The target is a MoaD/ThiS family protein from Gammaproteobacteria.

Target sequence: MTTVTVRIPSPLRSHADGQAELTVSGATVGEILVELARRYPALGQRLLTPEGAVRPYVNLFVGERNLNALAGLDTPLQGGEVISVLPAVAGGQRGKGIRRA

Starting minibinder sequence: MSEKEFEKKLKKVFGKKHQSLFEELAKKFRKLLKKVKKGEMNAFAANVAAYVLERRFKRRIKHLPKKERKKILKAIKEMKKFYKKQVKKILKQ

Co-folded model of the target and the binder:
Amino acid sequence: MTTVTVRIPSPLRSHADGQAELTVSGATVGEILVELARRYPALGQRLLTPEGAVRPYVNLFVGERNLNALAGLDTPLQGGEVISVLPAVAGGQRGKGIRRA
Amino acid sequence: MSEKEFEKKLKKVFGKKHQSLFEELAKKFRKLLKKVKKGEMNAFAANVAAYVLERRFKRRIKHLPKKERKKILKAIKEMKKFYKKQVKKILKQ
Repeated sequence: MTTVTVRIPSPLRSHADGQAELTVSGATVGEILVELARRYPALGQRLLTPEGAVRPYVNLFVGERNLNALAGLDTPLQGGEVISVLPAVAGGQRGKGIRRA
Repeated sequence: MSEKEFEKKLKKVFGKKHQSLFEELAKKFRKLLKKVKKGEMNAFAANVAAYVLERRFKRRIKHLPKKERKKILKAIKEMKKFYKKQVKKILKQ
């Protein structure tokens, strides 16, 4: 059983029973998202479209790496990883502007 | 079209070469339906699971020649669509 930590940004914590971090089981990022959608449907709806794709304004990181630079939803998990949910506007730059890449 | 008729149709599209891929995908969709029938899966989570399965199998065929890959991908999408309809029918009741 592979488990990881999902970090929830403050604006979304009300949809996760107020929790800043969730422990979730899954062998891939996609499986983690399925489990989130099952356990916390309201949180899932903020992250995913009705069709199941990650919303454009949401960035997911596995550790320091953006999911889009990995294998997407098929990204394998070894256990103990931290998956961070971040808004797309701020995610890639970690600051105020795109020039800070 | 019944599940058996639909799967028989799609099995032919996968062909002998890709029978294990077809069987694995069909098994995973049937397992998803079983969870929905048991009440272990809401409609949204089921949609996410179906999307994840499509993406996984799309990746597994990336190495195939373009013509073959396009044909199998179309079949994967048809399977997803069919099983999502079955999920909807179960949850309507």

All structures and binding changes described here are computed predictions, not measurements.

## Mutant 1: L73E

The L73E mutant is predicted to be a worse binder than the incumbent, which for now is the starting design. Binder L73 lies in helix 4 and has no lasting contact with the target, yet with glutamate there the model cannot place the binder reliably. Contacts do not explain this, though the leucine may support the binder's own fold.

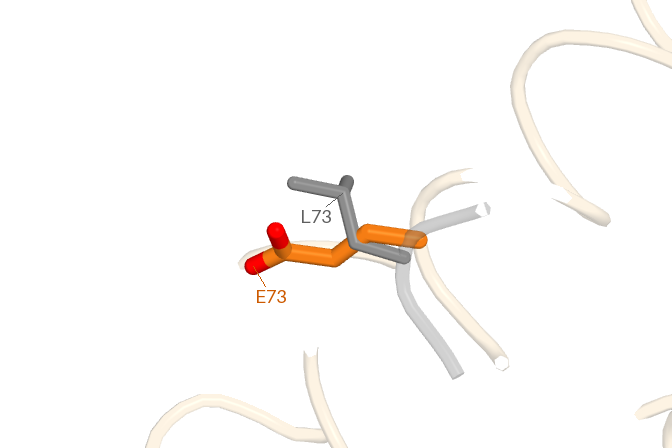
Binder mutation L73E, with the old side chain gray and the new one orange; target residues, blue in these close-ups, are too distant to appear here. These views use one predicted model apiece and draw its polar contacts as dashes; the discussion ignores those that don't recur across predictions.

## Mutant 2: Y51G

The Y51G mutant is expected to engage the target less strongly than the incumbent does. In binder helix 3, Y51 rests against target loop residues G52, A53 and L73, whereas glycine only grazes target E51. The ring probably supplies useful cover for these loops, and glycine may also loosen the helix.

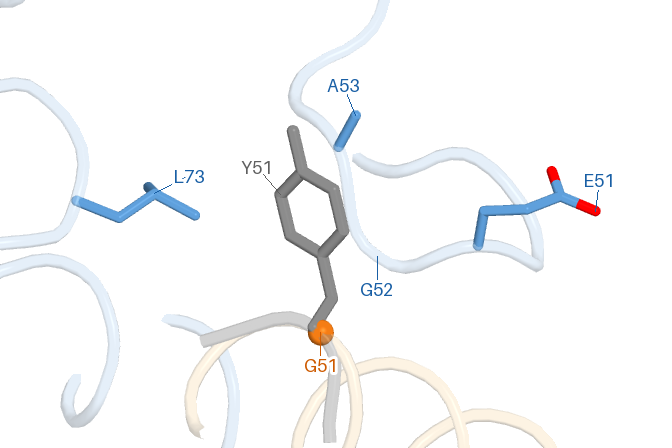
Y51G beside target E51, G52, A53 and L73.

## Mutant 3: R56S

With R56S, predicted affinity increases. The helix 3 arginine leans against target D74, while serine hydrogen-bonds to it, and binder Y51 gains contact with target E51. Arginine might seem the natural partner for aspartate, but a short hydroxyl side chain apparently suits this spacing better. This mutant becomes the incumbent.

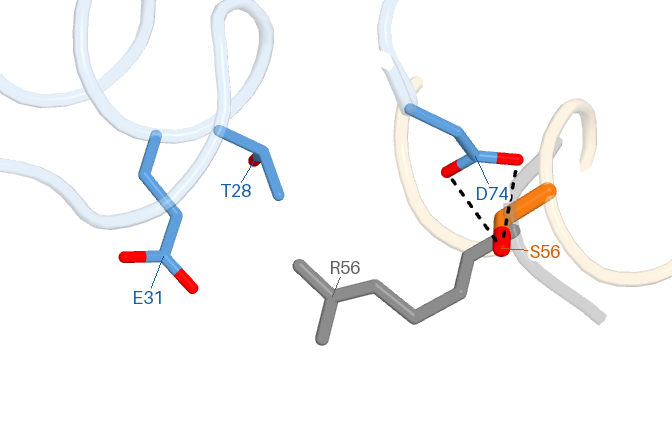
R56S with target T28, E31 and D74.

## Mutant 4: A49G

Modelled binding of the A49G mutant is weaker than the incumbent's. The methyl group of A49, in binder helix 3, sits against V34 on a target helix, and glycine hardly reaches that residue. Even this small nonpolar contact seems to matter, as may alanine's preference for helices.

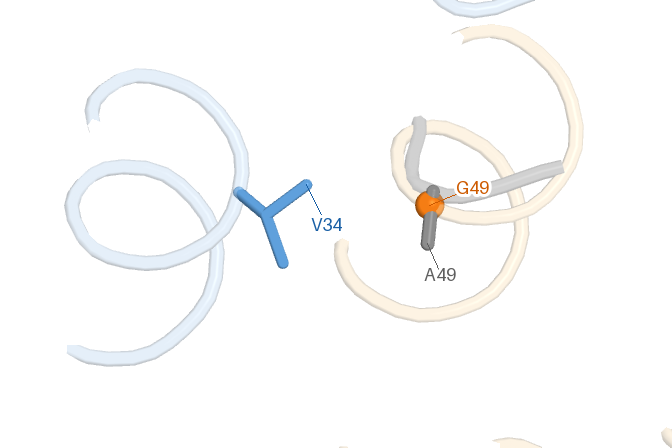
A49G opposite target V34.

## Mutant 5: V48N

The V48N mutant is predicted to be a far worse binder than the incumbent. Binder V48 projects from helix 3 and nestles among target V34, L48 and G52. With asparagine, no dependable bound arrangement emerges. The likely problem is burying a polar amide in a hydrophobic patch with little to replace its hydrogen bonds to water.

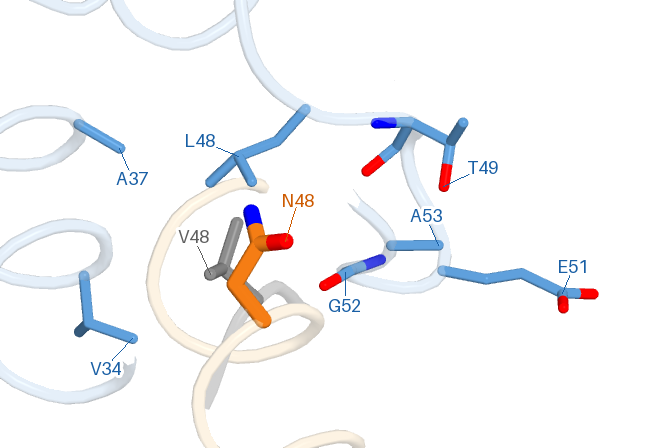
V48N among target residues including V34, A37, L48 and G52.

## Mutant 6: R55Q

The R55Q mutant is computed to engage the target more strongly than the incumbent does. R55, in binder helix 3, has no consistent target contact, but glutamine settles against target L73. A neutral side chain may lie more comfortably beside leucine, and the mutant comes out ahead even though binder Y51 loses touch with target E51. The incumbent now carries R55Q/R56S.

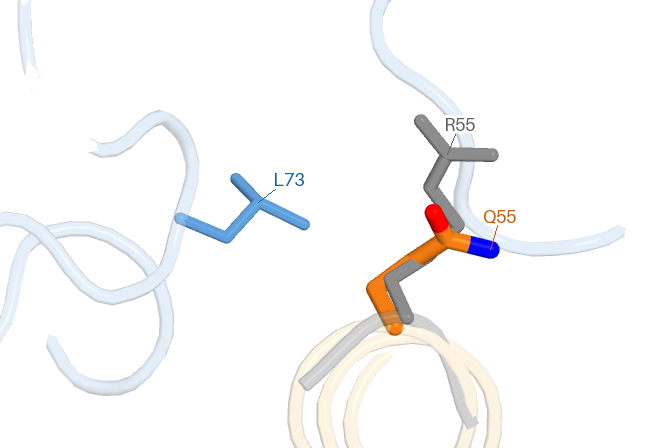
R55Q next to target L73.

## Mutant 7: Y51G

With Y51G on this new background, predicted affinity falls sharply. Glycine again gives up the ring's contacts with target G52, A53 and L73 and merely brushes target E51. Binder N47 also loses its hydrogen bond to the backbone of target P50, and a new contact between binder M41 and target R38 does not compensate. The tyrosine may help seat its neighbors too.

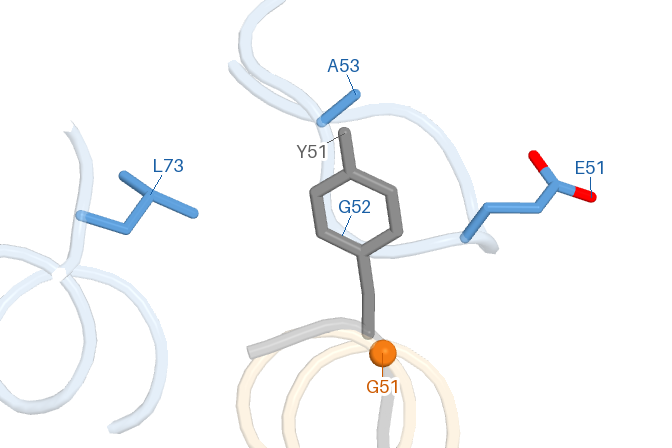
The Y51G site with target E51, G52, A53 and L73.

## Mutant 8: K84E

Modelled binding of the K84E mutant is about on par with the incumbent's. K84, in binder helix 4, forms a salt bridge with target E51, and glutamate makes no regular target contact. The charge pair evidently adds little, perhaps because water competes for both partners. The incumbent keeps K84.

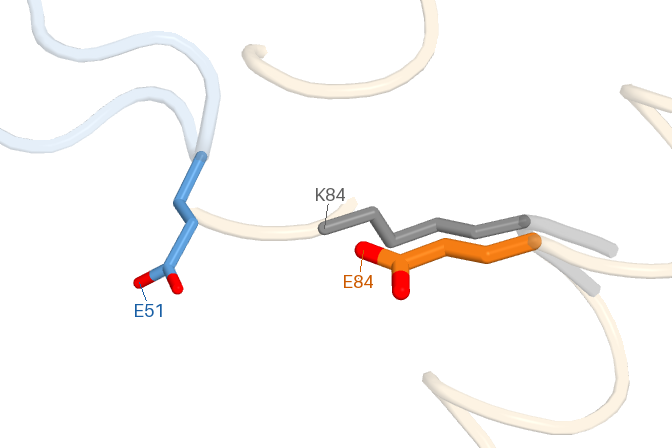
K84E near target E51.

## Mutant 9: F44Q

The F44Q mutant is predicted to be a much worse binder than the incumbent. F44, in binder helix 3, fits against target A37, G44, Q45 and L48. Glutamine still touches target A37 and G44 and hydrogen-bonds to the latter's backbone, but lets go of Q45 and L48. Elsewhere, target E51 gains a salt bridge with binder K80 and a like-charged neighbor in binder E54. The new polar bonds seem a poor exchange for the ring's hydrophobic fit.

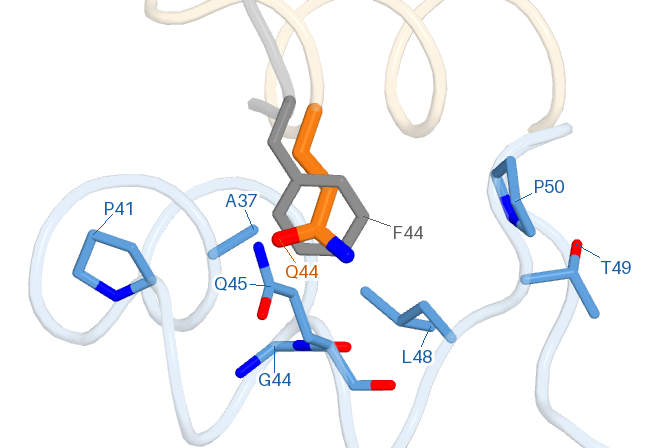
F44Q among target residues including A37, G44, Q45 and L48.

## Mutant 10: A49D

The A49D mutant is expected to engage the target far less strongly than the incumbent does. Alanine's contact with target V34 gives way to a complex the model cannot position with confidence. Aspartate would press a larger, charged group against a hydrophobic side chain. Together with A49G, this suggests that the position needs a small nonpolar group.

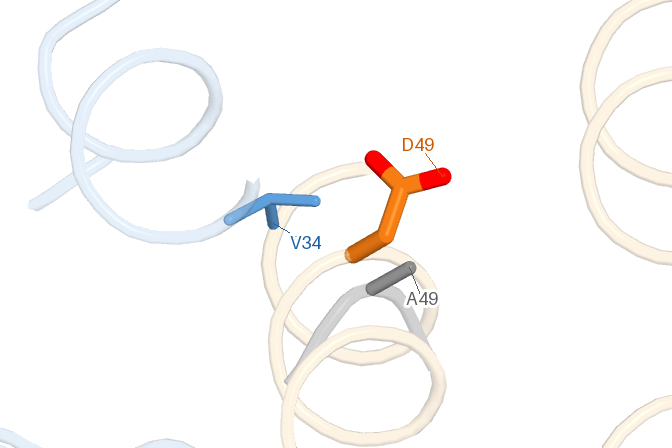
A49D facing target V34.

## Mutant 11: F44E

With F44E, predicted affinity drops steeply. Glutamate touches target P41 and Q45 and hydrogen-bonds to Q45, but abandons the ring's contacts with target A37, G44 and L48. Binder V48 also parts from target G52. As with glutamine, a polar side chain finds a partner yet apparently leaves the hydrophobic part of the site unfilled.

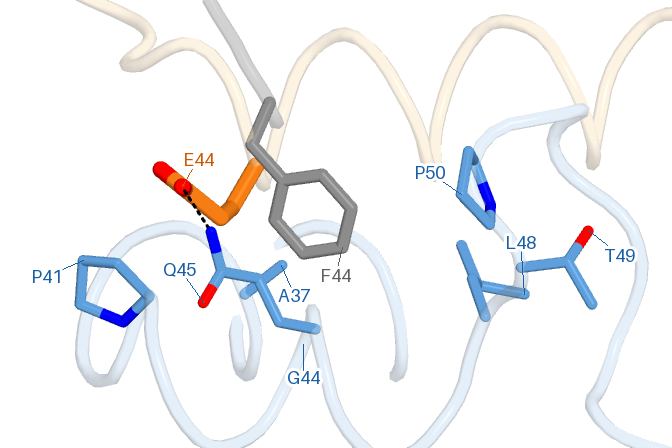
F44E with nearby target residues, including A37, P41, Q45 and L48.

## Mutant 12: F44Q/R59K

Modelled binding of the F44Q/R59K mutant is much weaker than the incumbent's. Binder Q44 contacts target A37, G44 and Q45 and hydrogen-bonds to the backbones of the last two, but again misses target L48. Further along helix 3, R59 lies against target A71 and D74, while lysine instead hydrogen-bonds to the A71 backbone. F44Q alone causes a large predicted loss, so R59K fails to rescue it, and its own effect is unknown.

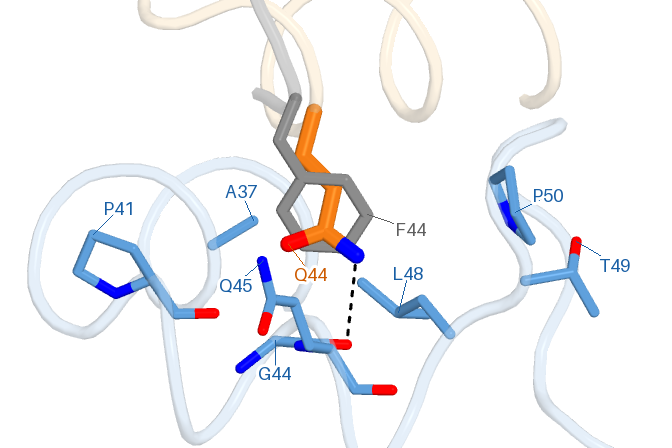
The F44Q mutation of this pair, near target A37, G44, Q45 and L48.

## Mutant 13: A45S

The A45S mutant is predicted to be about as good a binder as the incumbent. At this helix 3 position, serine keeps alanine's contacts with target A37 and R38, probably because the two are similar in size. Binder N42 loses its hydrogen bond to the backbone of target A37, and binder R59 its contact with target D74, without evident cost. The incumbent retains alanine.

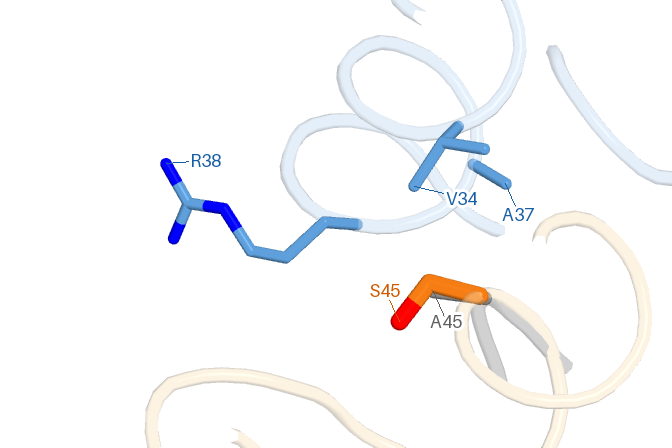
A45S alongside target V34, A37 and R38.

## Mutant 14: N47S/K92A

The N47S/K92A mutant is computed to engage the target more strongly than the incumbent does. Serine in binder helix 3 preserves asparagine's hydrogen bond to the backbone of target P50, and binder Y51 regains contact with target E51. Position 92, in binder helix 4, has no persistent target contact before or after. The shorter serine might let the target loop settle closer, but neither mutation is tested alone, so the credit cannot be divided. Both join R55Q/R56S in the incumbent.

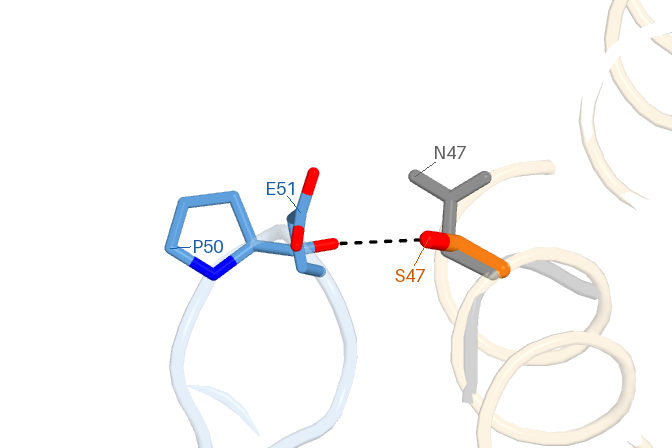
The N47S mutation of this pair, beside target P50 and E51.

## Mutant 15: Y51M/R59Q

With Y51M/R59Q, affinity is expected to decrease greatly. Methionine keeps the tyrosine's contacts with target E51 and G52 but not those with A53 and L73. Glutamine at binder position 59 loses the arginine's hold on target A71 and D74. The result agrees with Y51G in suggesting a need for a broad ring, although either mutation could contribute.

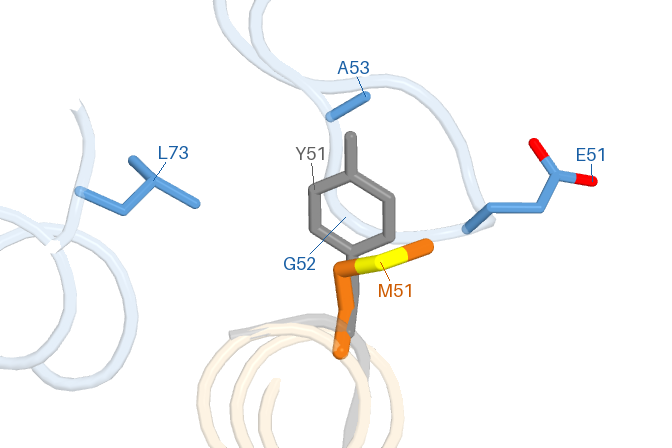
The Y51M mutation of this pair, with target E51, G52, A53 and L73.

## Mutant 16: V52E

Modelled binding of the V52E mutant is far weaker than the incumbent's. V52, in binder helix 3, lies against G30 in a target helix, and glutamate leaves the binder without a reliable placement. Because glycine has no side chain, the valine can approach the target backbone closely, where a longer, charged residue probably finds neither room nor enough water.

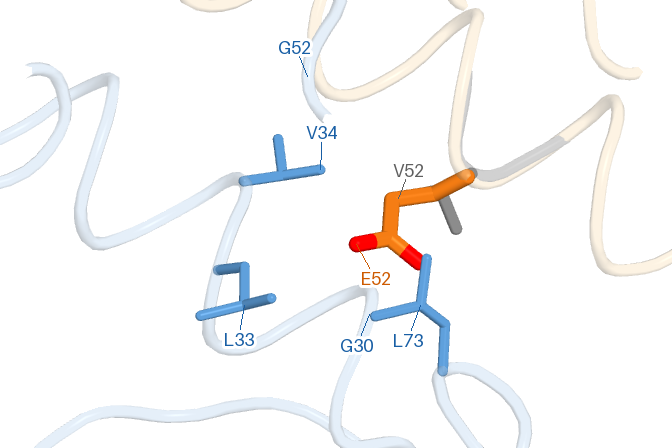
V52E laid onto the earlier design's pose, near target G30, L33, V34, G52 and L73.

## Mutant 17: Q86M

The Q86M mutant is predicted to bind about as well as the incumbent. Neither residue at this helix 4 position has a sustained target contact. A salt bridge appears between binder K84 and target E51 without a clear benefit, echoing the indifference to its removal by K84E. Q86M is not carried forward.

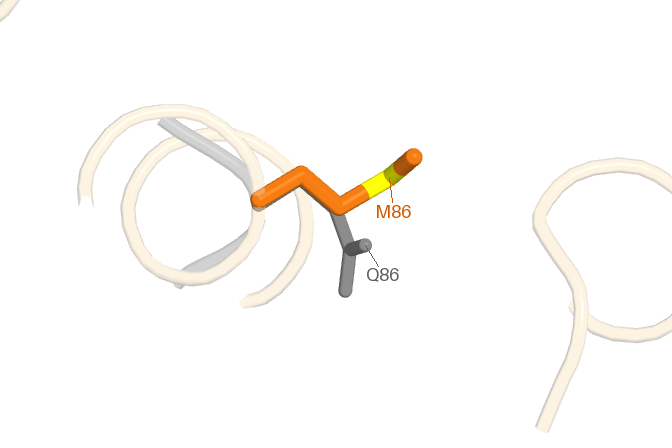
Q86M, with no target residue near enough to be drawn.

## Mutant 18: M41V/F44Y

The M41V/F44Y mutant is expected to engage the target much less strongly than the incumbent does. Beforehand, binder loop residue M41 touches target V34, and binder F44 fits against target A37, G44, Q45 and L48. Afterward, the model finds no convincing complex. Valine may lack methionine's reach, or tyrosine's hydroxyl may crowd the ring's site, but the pair cannot distinguish these explanations.

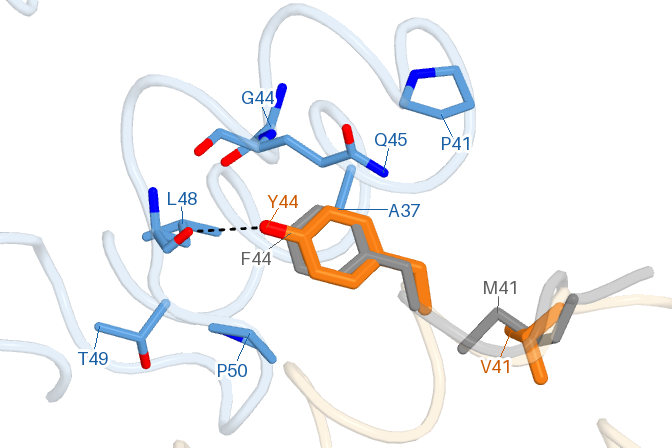
M41V/F44Y, with target residues including A37, G44, Q45 and L48.

## Mutant 19: N42D

With N42D, predicted affinity decreases. N42, in the binder loop before helix 3, hydrogen-bonds to the backbones of target A37 and R38, while aspartate holds no stable contact. Asparagine's amide can donate hydrogen bonds to carbonyl oxygens and a carboxylate cannot, which likely matters more than any attraction to the positive target R38.

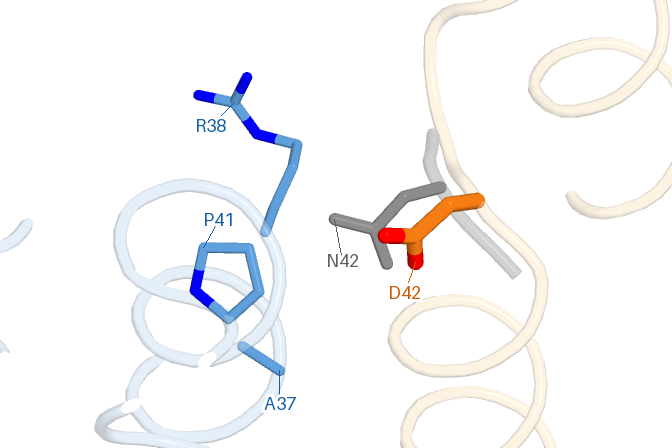
N42D near target A37, R38 and P41.

## What the target wants

The best design overall carries N47S/R55Q/R56S/K92A. It is predicted to bind far better than the starting design, with a confidently modelled interface.

Final sequence: MSEKEFEKKLKKVFGKKHQSLFEELAKKFRKLLKKVKKGEMNAFAASVAAYVLEQSFKRRIKHLPKKERKKILKAIKEMKKFYKKQVKKILAQ

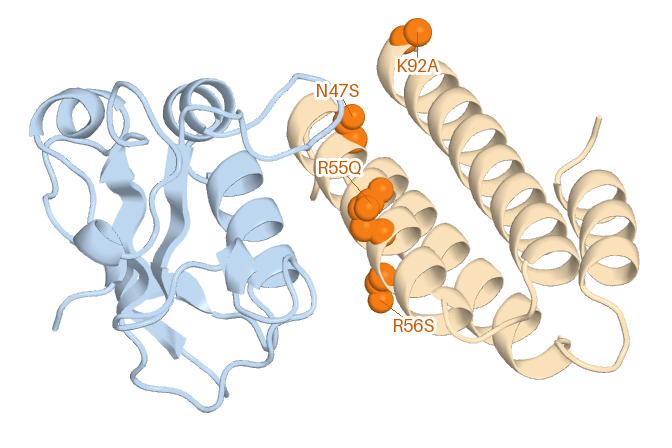
The final complex, with the target pale blue, the binder pale orange and the side chains that differ from the start as orange spheres.

The predictions favor a closely fitted, largely nonpolar face on binder helix 3. They prefer phenylalanine at 44 against target A37, G44, Q45 and L48, valine at 48 among target L33, V34, L48 and G52, alanine at 49 against target V34, and valine at 52 over target G30. At binder position 51 they favor tyrosine, spanning target E51, G52, A53 and L73. Binder position 45 accepts either alanine or serine.

Around this core, the predictions favor neutral polar side chains: binder N42 and S47 bonding to the target backbone, Q55 lying on target L73, and S56 bonding to target D74. The support for S47 is shared with K92A. Binder M41 and R59 also touch the target, but neither is changed on its own, so their importance remains open.

The changes to avoid, by these predictions, are charged or amide side chains in the nonpolar core, glycine at binder positions 49 and 51, and aspartate at 42. Binder L73 is also best retained despite its lack of target contact. Salt bridges to target E51 appear to offer little, and new hydrogen bonds do not make up for losing the phenylalanine's hydrophobic packing.